Q: The target is a DUF1257 domain-containing protein from Cyanophyceae, with this sequence: MSHFNTFRSKLTDIAILQDSLRQLGFVVQTDAMVRGSNCQHVRADIVAVLEGGYDMGWSQNEDGSLDLITDLWGMARKHDMSQLLNAINQKYAVYQTLAAVQRPGLQNATVKLVTQS

The starting binder is a nanobody: QVKLEESGGGLVQAGGSLRLSCAASERTFNDYQVAWFRQAPGAEREFVAVIGSEGTTKYYADSVKGRFTISRDNAKVTVYLQMNNLKREDTAVYFCAVLKQEYVSRRPSNYEYWGQGTQVTVSS

Where do they meet?

A: Every structure and outcome here comes from prediction, not measurement. Numbering is sequential along each chain. The nanobody's CDR3 lies along target residues Q23 to V27 and V49 to E51, reaching H79, D80 and L84. In CDR2, S53 hydrogen-bonds to target E51, and T57 to target R35. Each step modifies the parent, the best design so far.

Q: The first replacement is Q to E at position 33, in CDR1, where glutamine grazes target E51. Does predicted binding rise?

A: No, it falls sharply, and no reliable pose emerges. A negative charge beside E51 probably repels it.

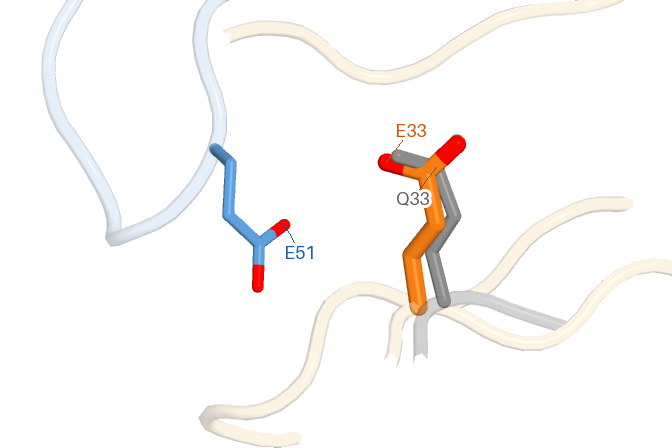
Q to E at position 33 near target E51, with the old side chain gray, the new one orange and target residues blue. Throughout, dashed lines are the polar contacts of just the one model drawn; some don't hold up in repeat predictions, and the text doesn't count them.

Q: Binder V104 packs against target V27 and V49, pairing backbones with V49. Should V to T at position 104 go into affinity maturation?

A: No, it seems to undermine predicted binding. Threonine keeps those contacts, but its hydroxyl probably suits the greasy valines poorly.

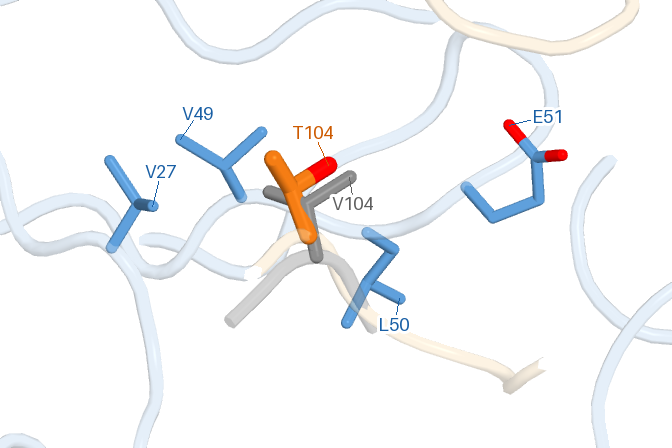
V to T at position 104, with target V27 and V49.

Q: Binder Y103 hydrogen-bonds to the target's L24 backbone and rests against F26, L50 and L84. Does Y to P at position 103 make a stronger partner?

A: No, a far weaker one is predicted, with no dependable pose. Proline lacks both aromatic ring and hydroxyl, and may distort CDR3.

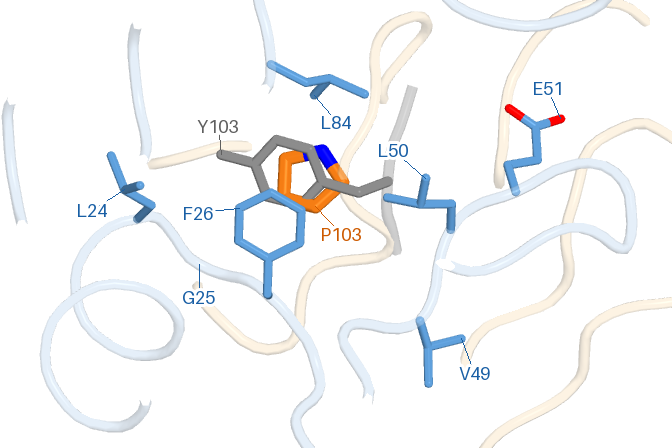
Y to P at position 103, with target L24, F26, L50 and L84.

Q: Binder E102 hydrogen-bonds to target H79 and the E51 and D80 backbones, and touches L84. Would E to D at position 102, with Y to V at neighbouring position 103, loosen the grip?

A: Yes, the modelled grip loosens greatly, leaving the pose uncertain. Both shorter side chains may fall short of their partners, though their effects cannot be separated.

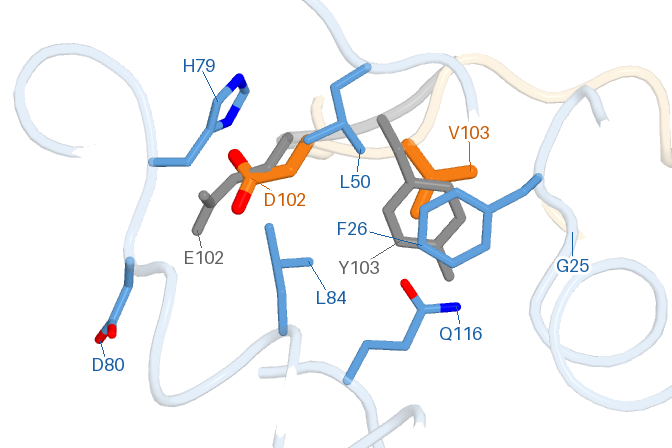
E to D at position 102 and Y to V at position 103, with target F26, H79 and L84.

Q: Binder Y59 covers target V27, Q29 and V49, while R107 touches G25 and hydrogen-bonds to the Q23 backbone. Is Y to V at position 59, with R to P at position 107, better, worse or a tie?

A: A predicted tie, so the parent stays. V59 keeps only V27 and P107 only G25, and binder R106 and N110 lose hydrogen bonds. Those contacts look dispensable here.

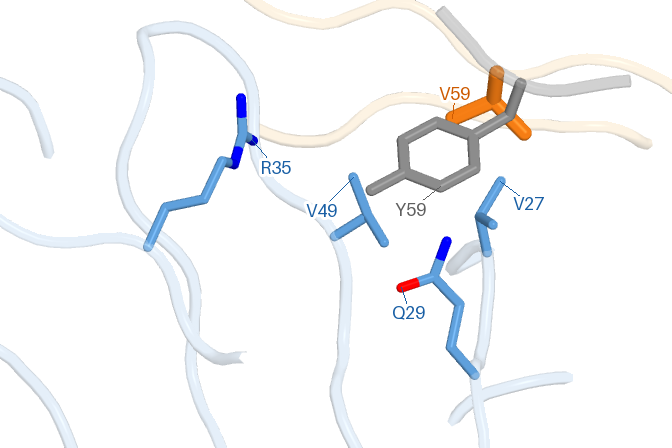
Y to V at position 59, with target V27, Q29 and V49.

Q: Does binding rise after Y to T at position 59 alone?

A: No, the prediction stays flat. Threonine reaches only target V27, again suggesting that the ring's wider coverage adds little.

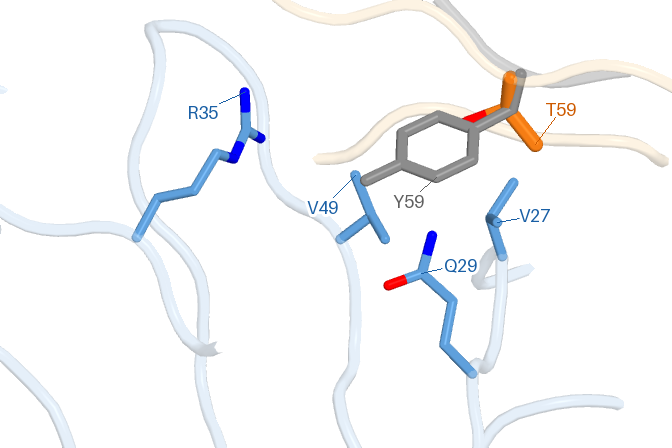
Y to T at position 59, with target V27, Q29 and V49.

Q: Binder G52 skims target E51, and R106 pairs backbones with target G25. Should G to E at position 52 and R to E at position 106 advance?

A: No, they seem to undermine computed binding badly, and no convincing pose forms. Another acid near E51 is a plausible cause, but neither replacement is isolated.

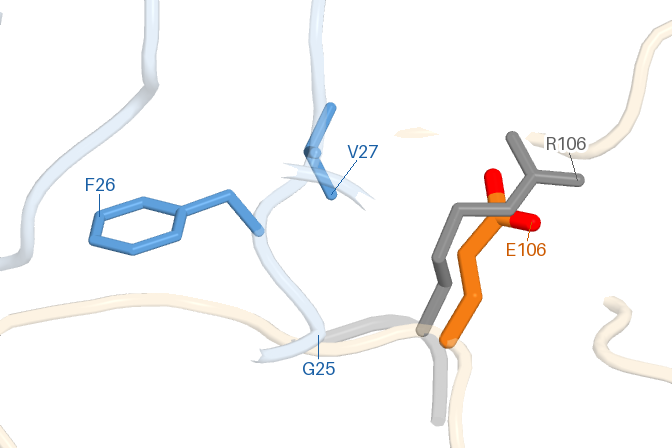
R to E at position 106, overlaid on the parent's pose, with target G25 and V27.

Q: Binder Q101, in CDR3, only brushes target E51. Does Q to K at position 101 give a stronger partner?

A: Yes, a stronger one is predicted, and it becomes the parent. Lysine also hardly touches E51, so longer-range charge attraction may be responsible. Nearby, binder V104 gains contact with E51, and Y103 trades L84 for G25.

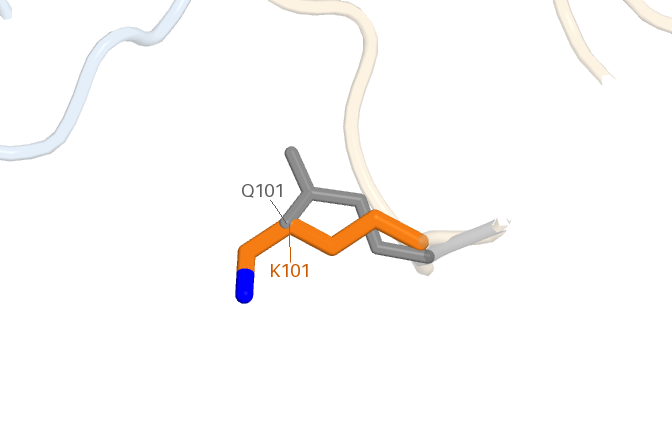
Q to K at position 101, with no target residue close enough to draw.

Q: Binder E102 still engages target H79 and D80, and R107 engages Q23. Would E to L at position 102 and R to S at position 107 loosen the grip?

A: No, the predicted grip tightens, and both carry forward. L102 loses H79 but keeps the E51 backbone bond and packs against D80. S107 scarcely reaches G25, and Y103 regains L84. Removing an acid beside D80 may help, though the credit cannot be divided.

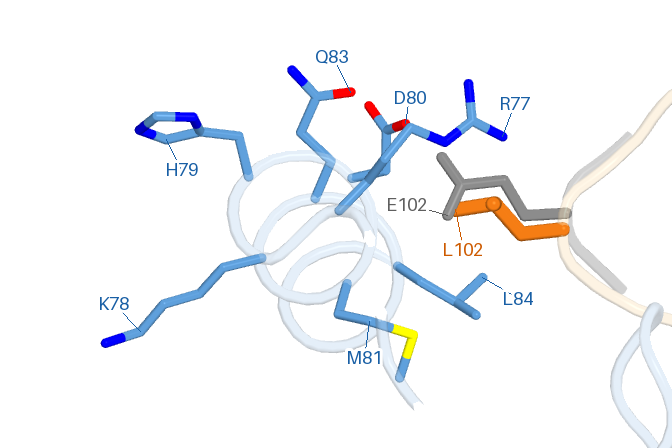
E to L at position 102, with target H79, D80 and L84.

Q: Binder Y32 grazes target E51, while V104 now pairs backbones with V27 and V49. How would you tag Y to H at position 32 with V to L at position 104?

A: A tie in the predictions, so neither is kept. Histidine remains marginal. Leucine preserves the backbone bonds and adds packing on V27, so another hydrophobic residue apparently fits.

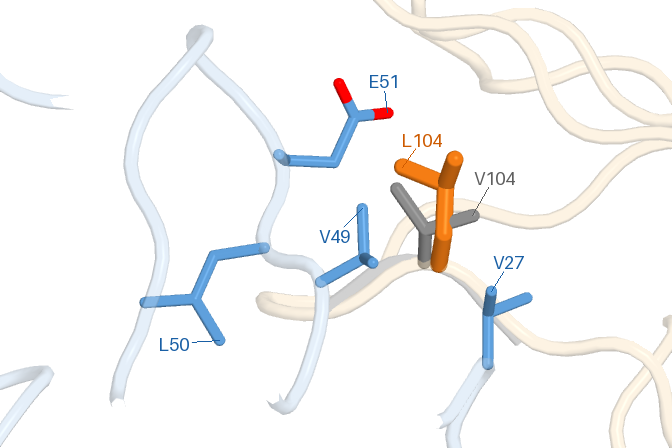
V to L at position 104, with target V27, V49 and E51.

Q: Binder Y32 lies near target E51, Y59 touches V27 and Q29, and S105 hydrogen-bonds to the G25 backbone. Does binding rise after Y to Q at position 32, Y to L at position 59 and S to R at position 105?

A: No, predicted binding drops steeply, without a trustworthy pose. Arginine may crowd the place where serine fits, but the others could contribute.

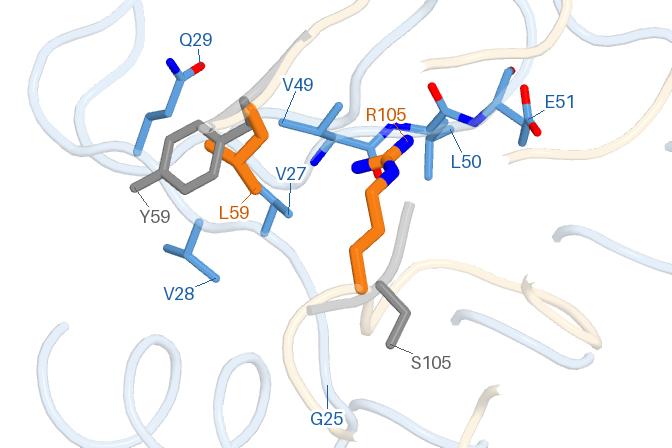
S to R at position 105 and Y to L at position 59, overlaid on the parent's pose, with target G25, V27 and Q29.

Q: Binder K101 and S107 make only glancing contacts, while R106 pairs backbones with target G25 and touches V27. Should K to R at position 101, R to G at position 106 and S to R at position 107 advance?

A: Yes, they seem to boost modelled binding, making a new parent. R101 stays positive near target E51, G106 keeps the backbone bond without a side chain, and R107 recovers Q23. Which matters most is unresolved.

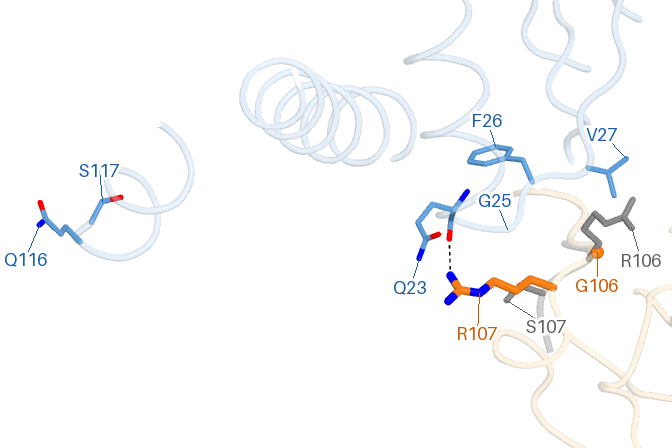
R to G at position 106 and S to R at position 107, with target Q23, G25 and V27.

Q: Binder S53 bonds to target E51 through backbone and side chain, and R107 holds Q23. Do S to R at position 53 and R to P at position 107 give a stronger partner?

A: No, a much weaker one is expected, with no settled pose. Proline was tolerated in an earlier background, so suspicion falls on bulky arginine disrupting serine's bonds, despite its complementary charge.

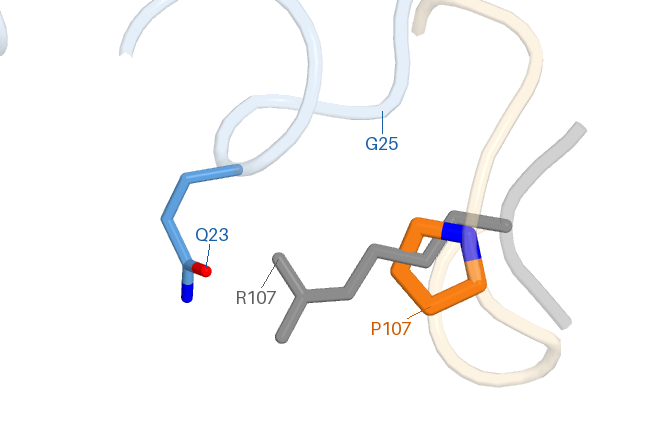
R to P at position 107, overlaid on the parent's pose, with target Q23 and G25.

Q: Would R to N at position 107 alone loosen the grip?

A: No, the computed grip is about the same, and the parent stands. Asparagine touches target G25 but loses Q23, suggesting that hydrogen bond is optional.

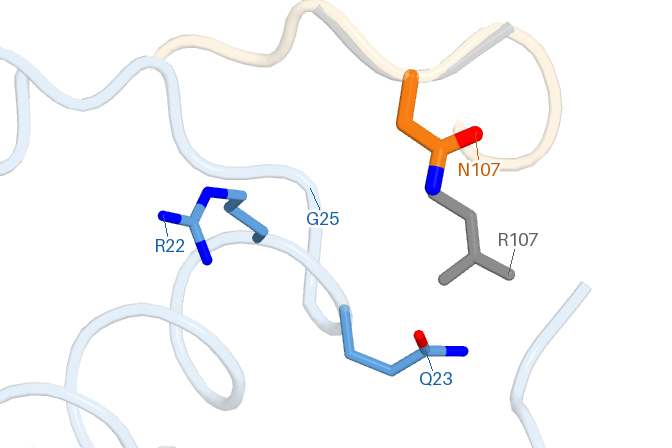
R to N at position 107, with target Q23 and G25.

Q: Binder Y59 covers target V27, Q29 and V49, and Y103 bonds to L24 amid G25, F26, L50 and L84. Which tag fits Y to I at position 59 with Y to W at position 103?

A: Worse, by a wide predicted margin. I59 loses Q29, W103 loses L24 and G25, and binder L102 and N110 also shed contacts. Since position 59 has tolerated smaller residues, the bulky tryptophan is the likelier cause.

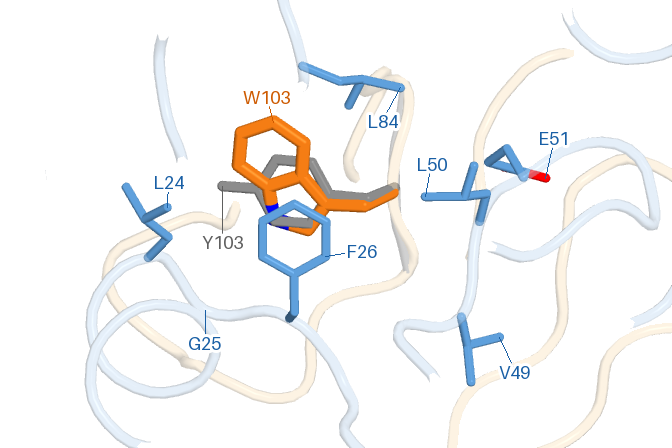
Y to W at position 103, with target L24, F26, L50 and L84.

Q: Does binding rise after Y to F at position 103, which removes just the hydroxyl?

A: No, predicted binding falls. The ring keeps most of its packing but loses target L50 and the L24 hydrogen bond, so the hydroxyl probably anchors it.

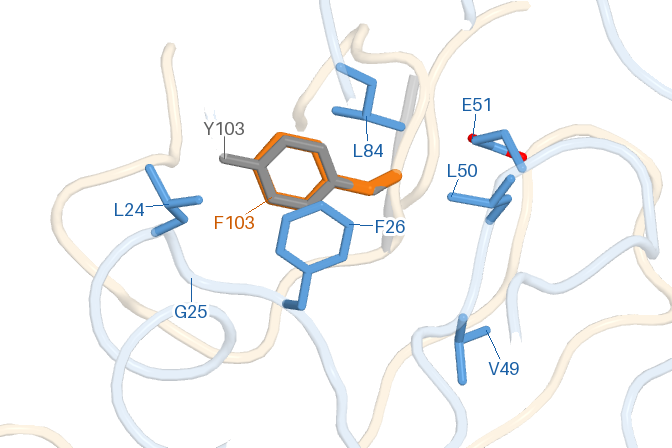
Y to F at position 103, with target L24, F26 and L50.

Q: Binder Q33 now has a backbone hydrogen bond with target E51, R101 lies nearby, and V104 sits against V27, V49 and E51. Should Q to I at position 33, R to L at position 101 and V to L at position 104 advance?

A: No, they seem to undermine predicted binding severely, leaving no credible pose. L104 was tolerated before, so losing polar and positive groups around E51 is the likelier explanation.

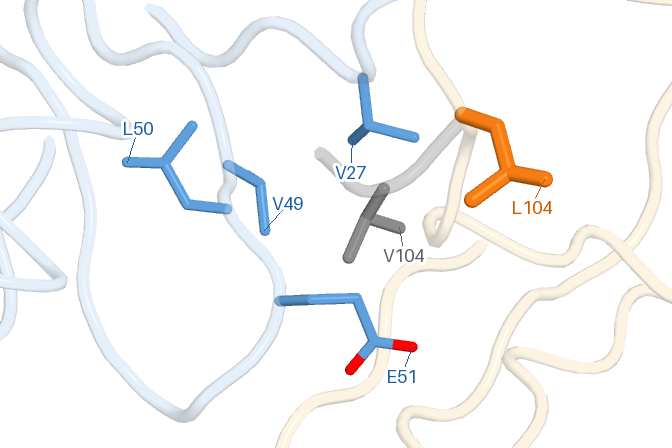
V to L at position 104, overlaid on the parent's pose, with target V27, V49 and E51.

Q: Which design is best overall?

A: The parent carrying R101, L102 and G106, with R107 back as it began. It has a confidently modelled interface and is predicted to bind far better than the start: QVKLEESGGGLVQAGGSLRLSCAASERTFNDYQVAWFRQAPGAEREFVAVIGSEGTTKYYADSVKGRFTISRDNAKVTVYLQMNNLKREDTAVYFCAVLKRLYVSGRPSNYEYWGQGTQVTVSS

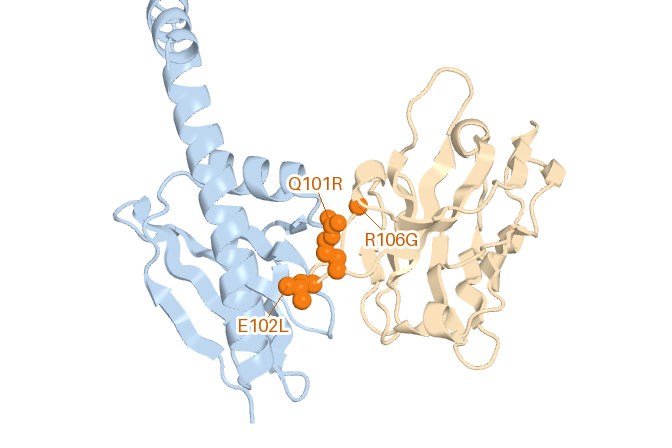
The final complex, with the target pale blue, the binder pale orange and side chains differing from the start as orange spheres.

Q: What does this target want from a binder?

A: The predictions favor a CDR3 that pairs backbones with target G25, V27, V49 and E51. Binder position 103 wants tyrosine, its ring against F26, L50 and L84 and its hydroxyl at L24. Position 104 wants a hydrophobic side chain between the target's valines.

They also favor positive charge at binder position 101 and, on evidence from combined replacements, leucine at 102 and small serines at 53 and 105. Positions 59 and 107 look permissive, and 106 needs no side chain. Avoid acids near target E51, a polar residue at 104, and trading away Y103.